Researcher: The surface to cover is a patch of helices and loops on an anti-sigma factor antagonist from Hydrogenophilales bacterium 28-61-23. The binder is a nanobody.

Target: MQIKLEAAPNKAVLKLNGRFDFHSHRDFRTAYEDAMQETGVHEIVIDFQDVDYLDSSALGMLLLLREKSEAVGKTVSLTGLQGMVKQVLEIANFGKLFTVTG

Starting nanobody: QVQLVEYGGGSVQAGGYLRLSCVASGSISGSLALGWYRQAPGKERELVASIYYDGSTNYADSVKGRFTISRDNAKNTVYLQMNSLKPEDTAVYYCAALYSLIELRIYWGQGTQVTVSS

Predicted structure:
């Protein structure tokens, strides 16, 4: 999976491309930890527009991201959900745990 | 492979009730989530209700307070109690199960028709 970090006012956008699976865990953690260290960032946005697959490790990585963000007073939003990824996150009720936009 | 079969669809007048059931060929106690989706003609399939492995539930806004999801692990069955039915609830209802066995996968039933006449 490729990860592109884009800065915006008050938020960091992690644009994911490809398969979000257990091979992605180090790169994903590095990306969001870098975003969390930015003092001007209050929201971390995970963009799934170009993600066509995720596994159970990806669900766990999202939950860990939420836990760490809450600990530092930052929120996590998910956007660009499509296809199988949208259906998995919907049935797993990630909308109760994350703000889901777009 | 997990197979899901829906039962209990049919026709009912507005204000009526139906109870859908979905029987799984495998244990539902091993699923991460179970749910019901629906698809009306010309519309996208939408989540109606889901129940997670921890027992927590979620409902679409359009059905909150009228529909109730439940599960019976001993019978490998998930239910949808549909009360105060409206013509807008007319759709094919699909059972869905999220498992993480070899891979994370949603299994789908074939669907059951629910028709609500005014």
């Amino acid at each position: 999976m490729q990860i592109k970090l884009e800065a915006a006012p008050n938020k960091a956008v992690l644009k994911l491309n490809g398969r979000f699976d257990f091979h992605s865990h180090r790169d994903f953690r590095t990306a969001y930890e870098d975003a969390m260290q930015e003092t001007g960032v209050h929201e971390i946005v995970i963009d799934f527009q170009d993600v066509d697959y995720l596994d159970s490790s990806a669900l766990g990585m999202l939950l860990l991201l939420r836990e760490k963000s809450e600990a530092v007073g930052k929120t996590v939003s998910l956007t660009g959900l499509q296809g199988m990824v949208k259906q998995v996150l919907e049935i797993a009720n990630f909308g109760k745990l994350f703000t889901v936009t777009g | 492979q997990v197979q899901l079969v829906e039962y209990g669809g049919g026709s009912v007048q507005a204000g009526g009730y139906l109870r859908l059931s979905c029987v799984a060929s495998g244990s539902i106690s091993g699923s991460l989530a179970l749910g019901w989706y629906r698809q009306a003609p010309g519309k996208e399939r939408e989540l109606v209700a889901s129940i997670y492995y921890d027992g927590s539930t979620n409902y679409a806004d359009s059905v909150k307070g009228r529909f109730t999801i439940s599960r019976d692990n001993a019978k490998n069955t998930v239910y949808l109690q549909m009360n105060s039915l409206k013509p807008e609830d007319t759709a094919v209802y699909y059972c869905a199960a999220l498992y993480s066995l070899i891979e994370l996968r949603i299994y789908w039933g074939q669907g059951t028709q629910v028709t609500v006449s005014s």

Modeller: Every structure and binding effect here is inferred by computation, not observed. Numbering is sequential along each chain, with no antibody scheme. Each mutant alters the parent sequence, meaning the best nanobody so far.

Researcher: Take Ser100 to Asp with Ile106 to Val, both in CDR3. Stronger binder, weaker, or no different?

Modeller: Predicted weaker, so neither is kept. Ser100 hydrogen-bonds to target Ser56, and Ile106 rests against target Gln87 and Val88. The mutant has no reliable pose to explain the loss.

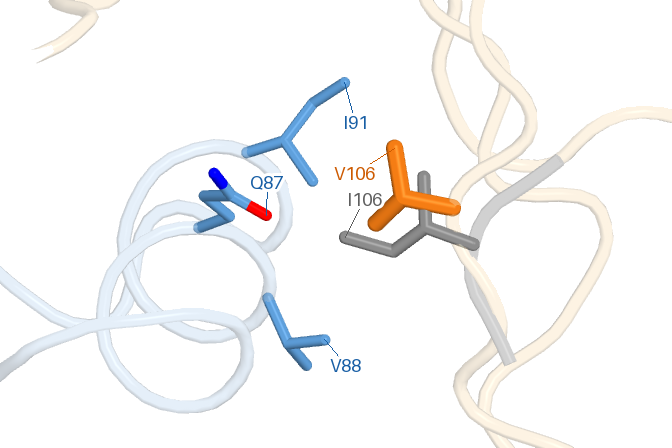
Ile106 to Val beside target Gln87, Val88 and Ile91, with the old side chain gray, the new orange and target residues blue. These views use one predicted model apiece and draw its polar contacts as dashes; a bond that most other predictions lack is treated as absent in the text.

Researcher: Does Asn58 to Lys with Ile106 to Ala match, exceed or trail the parent sequence?

Modeller: It trails far behind in predicted binding and cannot be placed confidently. CDR2's Asn58 touches target Asn93 and Lys96, so lysine may meet charge repulsion, while alanine may leave a gap.

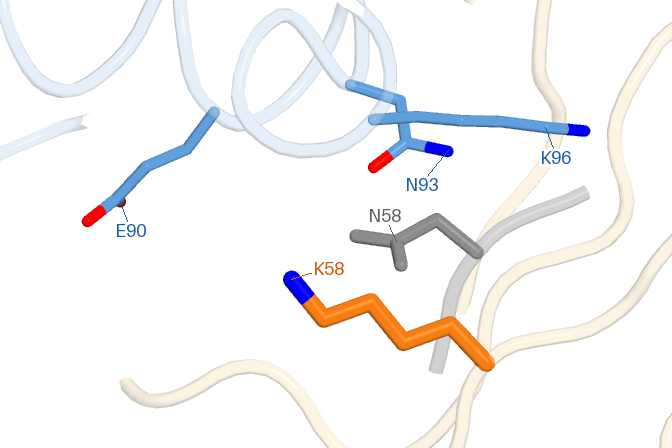
Asn58 to Lys near target Glu90, Asn93 and Lys96.

Researcher: Does Ser100 to Asp with Glu103 to Gly gain or lose affinity?

Modeller: It gains predicted affinity and becomes the parent sequence. Asp100 contacts target Asp55 and hydrogen-bonds to both backbone and side chain of target Ser56. Glu103 only grazes target Tyr53, whereas glycine's backbone bonds to it. Binder Leu104 adds a backbone bond to target Leu54, though Thr57 loses its bond to target Lys96. Glycine's flexibility may help CDR3 settle, but neither change is isolated.

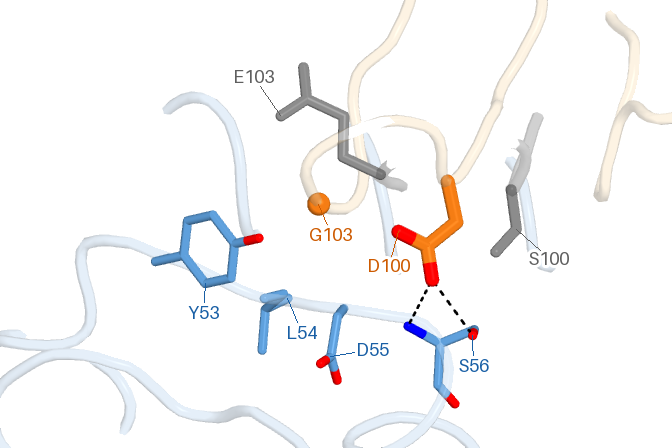
Ser100 to Asp and Glu103 to Gly along target Tyr53 through Ser56.

Researcher: Where do Tyr52 to Ile, Leu104 to Phe and Ile106 to Lys together belong: stronger, weaker or unchanged?

Modeller: Much weaker, as modelled, with no dependable pose. Leu104 nestles against target Leu54, Leu59 and Val88. Phenylalanine could crowd that spot, and lysine would bring charge beside it.

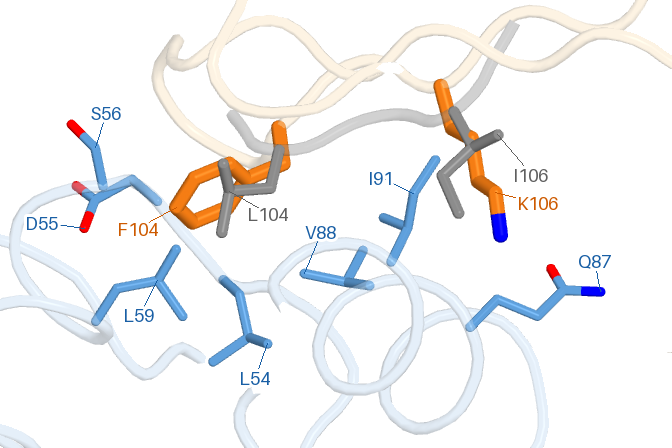
Leu104 to Phe and Ile106 to Lys, overlaid on the earlier pose, near target Leu59, Gln87 and Val88.

Researcher: How does Ala33 to Phe with Leu104 to Trp compare?

Modeller: Expected binding falls far short, and placement is uncertain. CDR1's Ala33 already lies against target Ile91, so both rings may lack room.

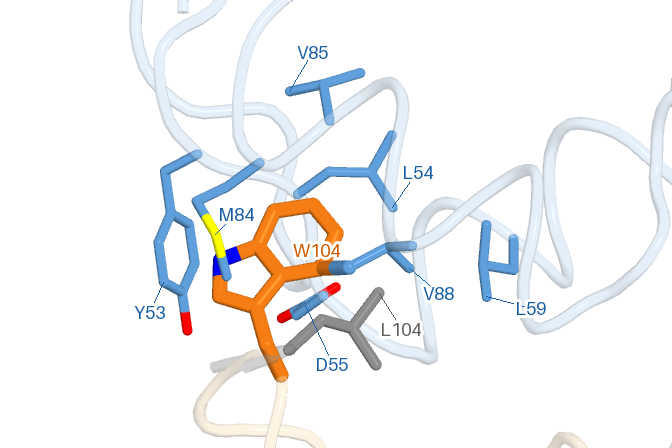
Leu104 to Trp among target Leu54, Leu59, Met84 and Val88.

Researcher: Gain or loss for Ser50 to Asp, Ile102 to Asn and Gly103 to Arg?

Modeller: A large predicted loss, without a clear pose. CDR2's Ser50 hydrogen-bonds to target Ile91's backbone, where a buried charge could be costly. The other changes might disturb CDR3's backbone bonds to target Tyr53.

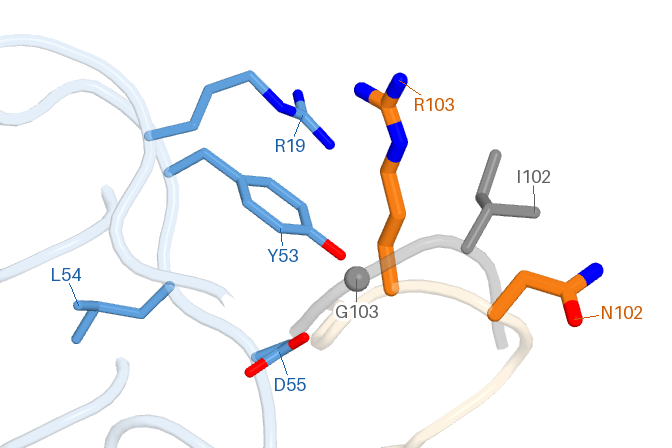
Gly103 to Arg and Ile102 to Asn near target Arg19, Tyr53 and Asp55.

Researcher: How would you class Leu34 to Met with Asp100 to Tyr?

Modeller: As a far weaker predicted binder, its geometry unresolved. CDR1's Leu34 scarcely reaches target Ile91, while tyrosine probably cannot reproduce aspartate's bonds to target Ser56.

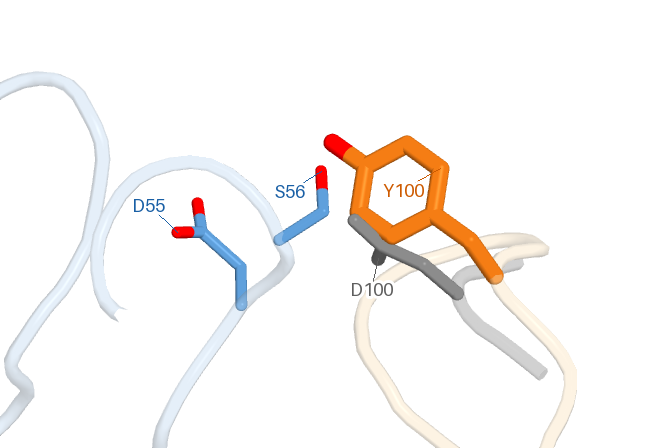
Asp100 to Tyr beside target Asp55 and Ser56.

Researcher: Do Leu34 to Ile, Gly103 to Arg and Leu104 to Met together match, beat or trail the parent sequence?

Modeller: They trail it in computed binding. Arg103 lacks glycine's bond to target Tyr53. Met104 still reaches target Leu59 and Val88 but loses the backbone bond to target Leu54, suggesting that greasy contact alone is insufficient. CDR2's contacts also shift.

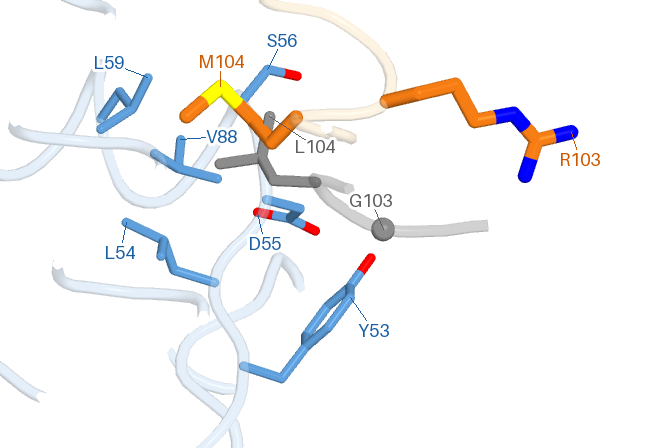
Leu104 to Met and Gly103 to Arg near target Tyr53, Leu54, Leu59 and Val88.

Researcher: Does affinity rise or fall with Leu32 to Tyr, Thr57 to Ser and Asp100 to Ser?

Modeller: It is predicted to fall sharply, and no trustworthy pose emerges. Binder Leu32 and Thr57 are peripheral, so losing aspartate's hold on target Ser56 is a plausible, unproven cause.

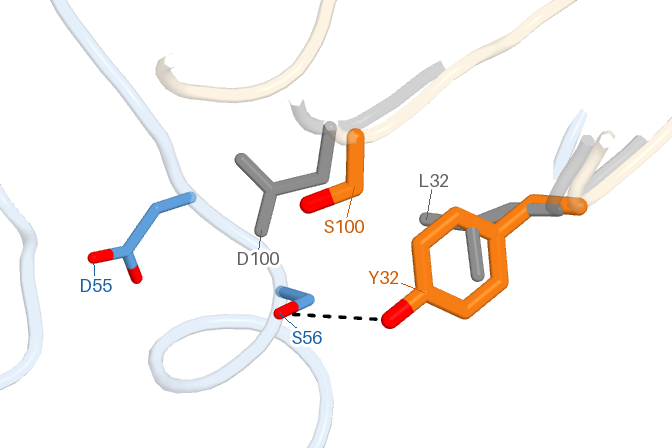
Asp100 to Ser and Leu32 to Tyr near target Asp55 and Ser56.

Researcher: Leu34 to Trp with Asp100 to Thr: stronger, weaker or the same?

Modeller: Far weaker by prediction, with uncertain docking. Threonine may miss aspartate's bonds to target Ser56, and tryptophan could strain the nanobody's core.

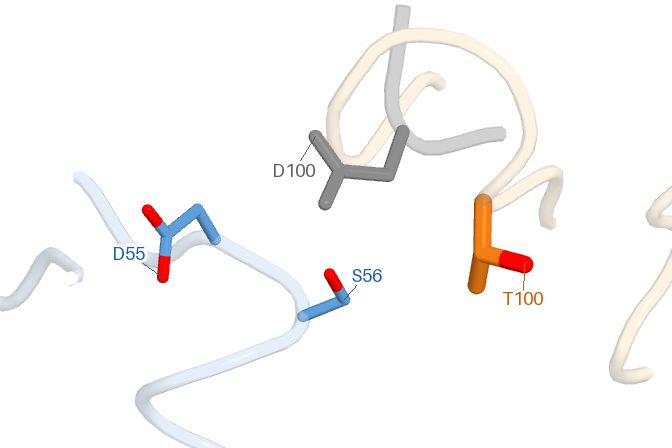
Asp100 to Thr beside target Asp55 and Ser56.

Researcher: How does Leu104 to Thr alone measure up?

Modeller: Its modelled binding falls far short. Threonine bonds to target Ser56's backbone but gives up target Leu54, Leu59 and Val88, and binder Asp100 loses its own bond to that backbone. This isolated change suggests that leucine's nonpolar reach anchors the loop.

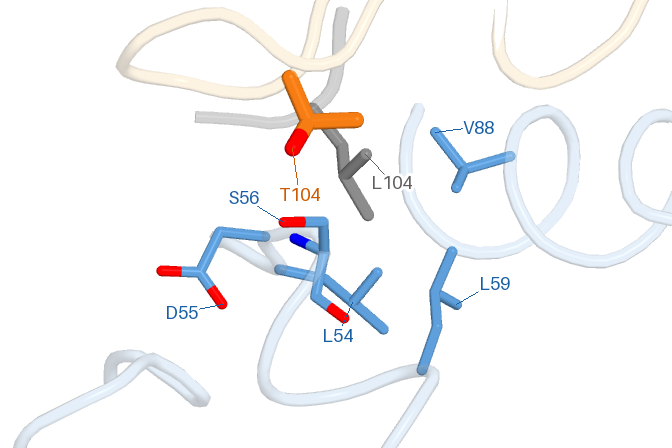
Leu104 to Thr among target Leu54, Ser56, Leu59 and Val88.

Researcher: Is affinity gained or lost by Ile102 to Leu with Ile106 to Phe?

Modeller: Lost, in the predictions. Phe106 trades target Val88 for Ile91, and CDR3's bonds to target Tyr53 and Ser56's backbone disappear. The ring may displace the loop.

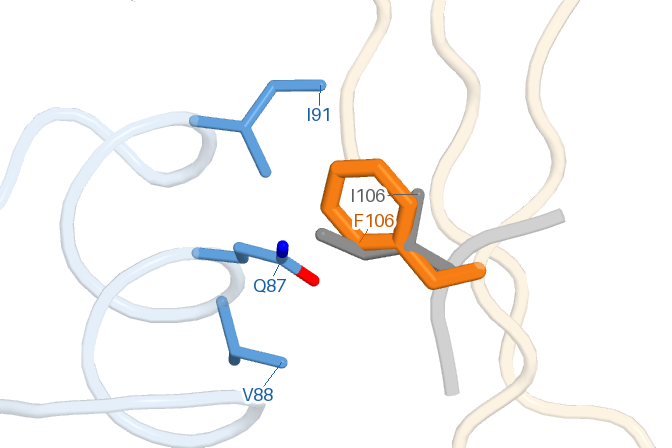
Ile106 to Phe against target Gln87, Val88 and Ile91.

Researcher: Which category fits Asn58 to Glu with Asp100 to Phe?

Modeller: Much weaker predicted binding, with no settled pose. Asn58 hydrogen-bonds to target Asn93 and Lys96. Glutamate might suit that lysine, but phenylalanine's ring cannot replace aspartate's bonds to target Ser56.

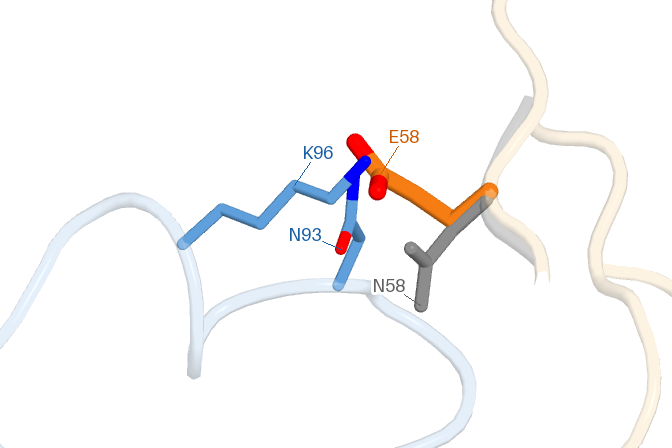
Asn58 to Glu, overlaid on the earlier pose, near target Asn93 and Lys96.

Researcher: Does Gly35 to Ser with Leu104 to Glu equal, exceed or trail the parent sequence?

Modeller: It is expected to trail badly, and its placement is unreliable. Binder Gly35 only brushes target Ile91, while glutamate would put charge into leucine's hydrophobic seat.

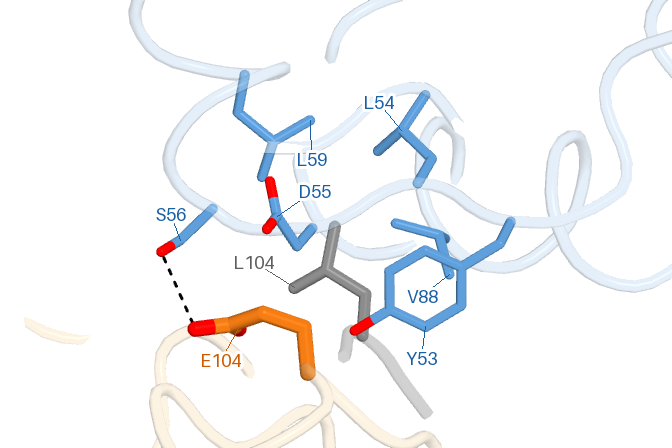
Leu104 to Glu among target Leu54, Leu59 and Val88.

Researcher: Does Tyr52 to Leu gain or lose affinity?

Modeller: It gains, by prediction, and is carried forward. Both side chains sit against target Ala92 from CDR2, so the contacts do not explain the improvement.

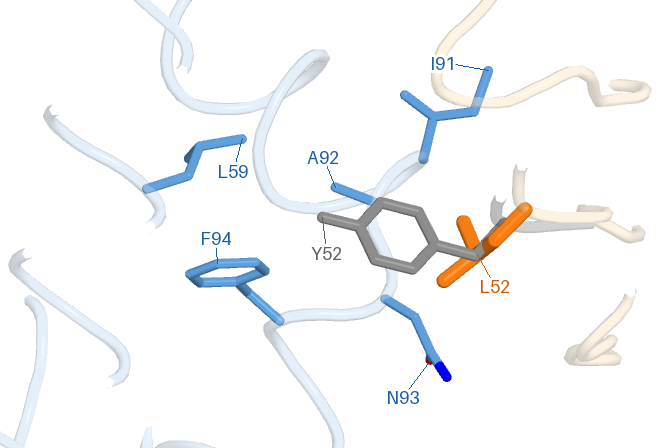
Tyr52 to Leu near target Ile91, Ala92 and Asn93.

Researcher: Is Leu34 to Phe with Ala96 to Leu stronger, weaker or unchanged?

Modeller: Computed to be weaker. Leu96, at CDR3's base, presses on target Ile91, which alanine hardly reaches. But binder Ala33 loses that same residue, and Tyr37's bond moves from target Gln87 to Glu90. Added bulk may unseat the neighbours.

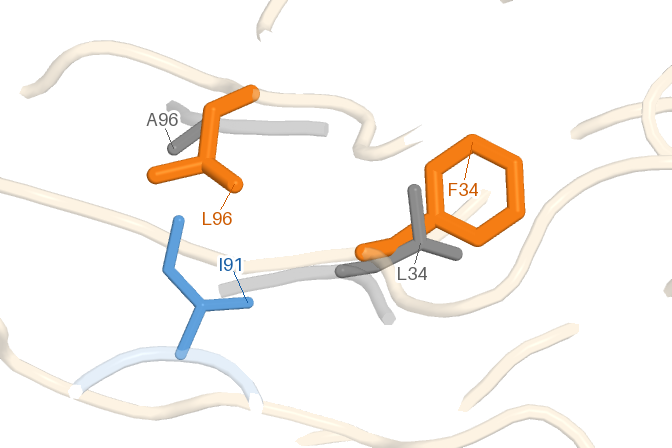
Ala96 to Leu and Leu34 to Phe near target Ile91.

Researcher: How do Leu32 to Ile, Leu101 to Phe and Ile106 to Val together compare with the parent sequence?

Modeller: They exceed its predicted binding, and all are kept. Val106 preserves contact with target Gln87 and Val88, position 32 still skims target Ser56, and 101 has no lasting contact. Binder Tyr37 exchanges its bond to target Gln87 for one to Glu90, Asp100 gains contact with target Asp55, and Ser50 loses packing against target Ile91. No single change can take the credit.

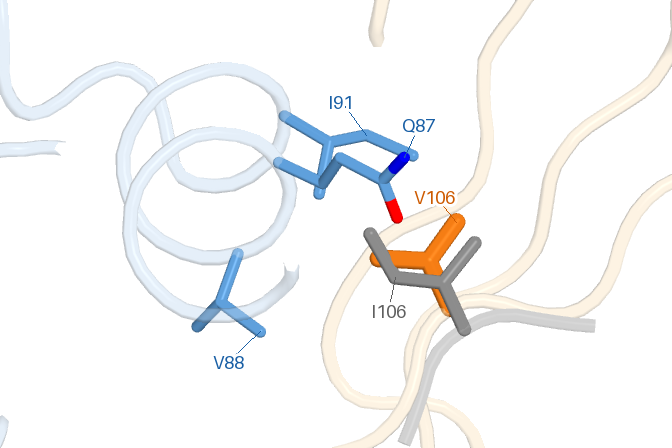
Ile106 to Val against target Gln87, Val88 and Ile91.

Researcher: Which way does affinity move for Ala96 to Met with Gly103 to Tyr?

Modeller: Steeply down, as modelled, without a convincing pose. Methionine may crowd target Ile91, and tyrosine may disfavor the backbone shape that lets Gly103 bond to target Tyr53.

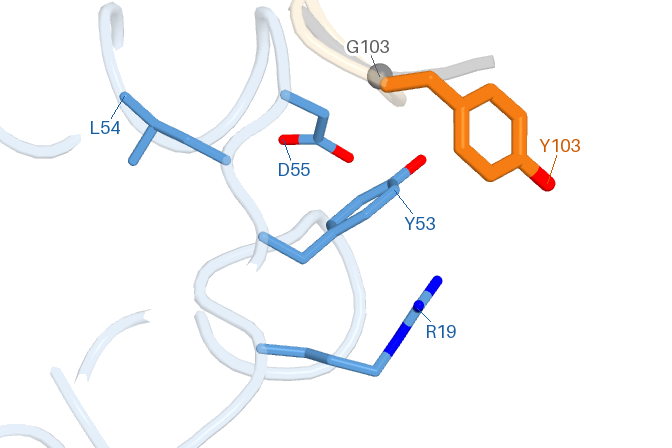
Gly103 to Tyr, overlaid on the earlier pose, near target Arg19, Tyr53 and Asp55.

Researcher: Stronger, weaker or level for Asp100 to Asn, Ile102 to Leu and Arg105 to Met?

Modeller: Predicted far weaker. Asn100 bonds to target Ser56's side chain but no longer its backbone, and binder Tyr37 loses target Ile91. Positions 102 and 105 make little or no contact either way, which points tentatively to the missing carboxylate.

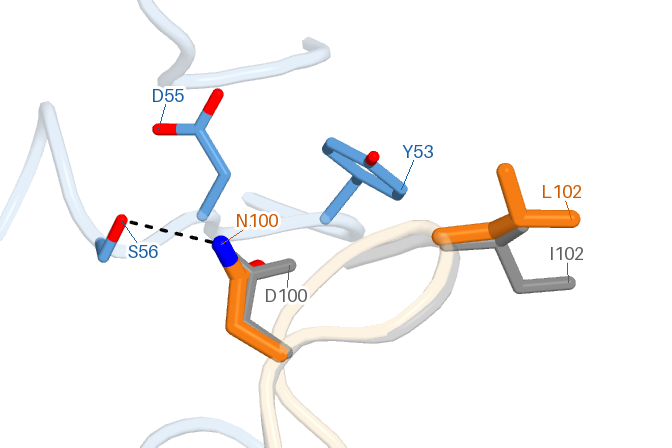
Asp100 to Asn and Ile102 to Leu near target Tyr53, Asp55 and Ser56.

Researcher: Which design is best overall?

Modeller: The one combining Leu32 to Ile, Tyr52 to Leu, Ser100 to Asp, Leu101 to Phe, Glu103 to Gly and Ile106 to Val. Its interface is confidently modelled, and its predicted binding far exceeds the starting nanobody's.

Sequence: QVQLVEYGGGSVQAGGYLRLSCVASGSISGSIALGWYRQAPGKERELVASILYDGSTNYADSVKGRFTISRDNAKNTVYLQMNSLKPEDTAVYYCAALYDFIGLRVYWGQGTQVTVSS

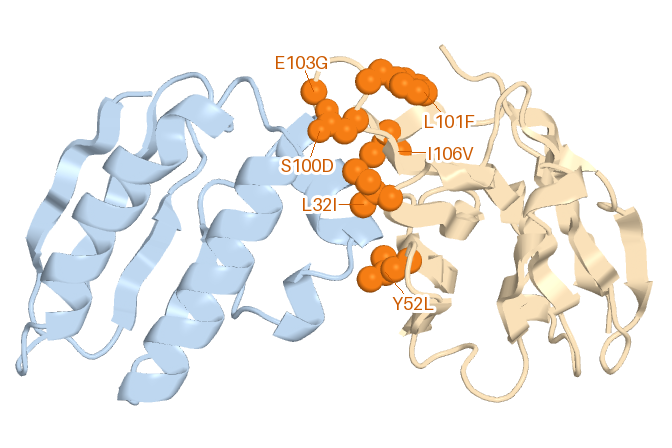
The final complex, target pale blue and binder pale orange, with side chains differing from the start as orange spheres.

Researcher: What does this target want from a binder?

Modeller: The predictions favor a CDR3 with Leu104 against target Leu54, Leu59 and Val88, Asp100 bonding to target Ser56, and flexible Gly103 beside target Tyr53. Position 106 suits valine or isoleucine. Context matters: Asp100 and Val106 fare worse as a pair in the starting nanobody, yet both belong to the best design.

Elsewhere, they favor leucine over tyrosine at 52. They retain small Ala33 and nonpolar Leu98 on target Ile91, polar Asn58 on target Asn93 and Lys96, and framework Tyr37, Leu47 and Trp108 around target Gln87 and Glu90. They argue against replacing Asp100, Gly103 or Leu104, and against extra bulk around target Ile91, though most of that evidence comes from combined changes.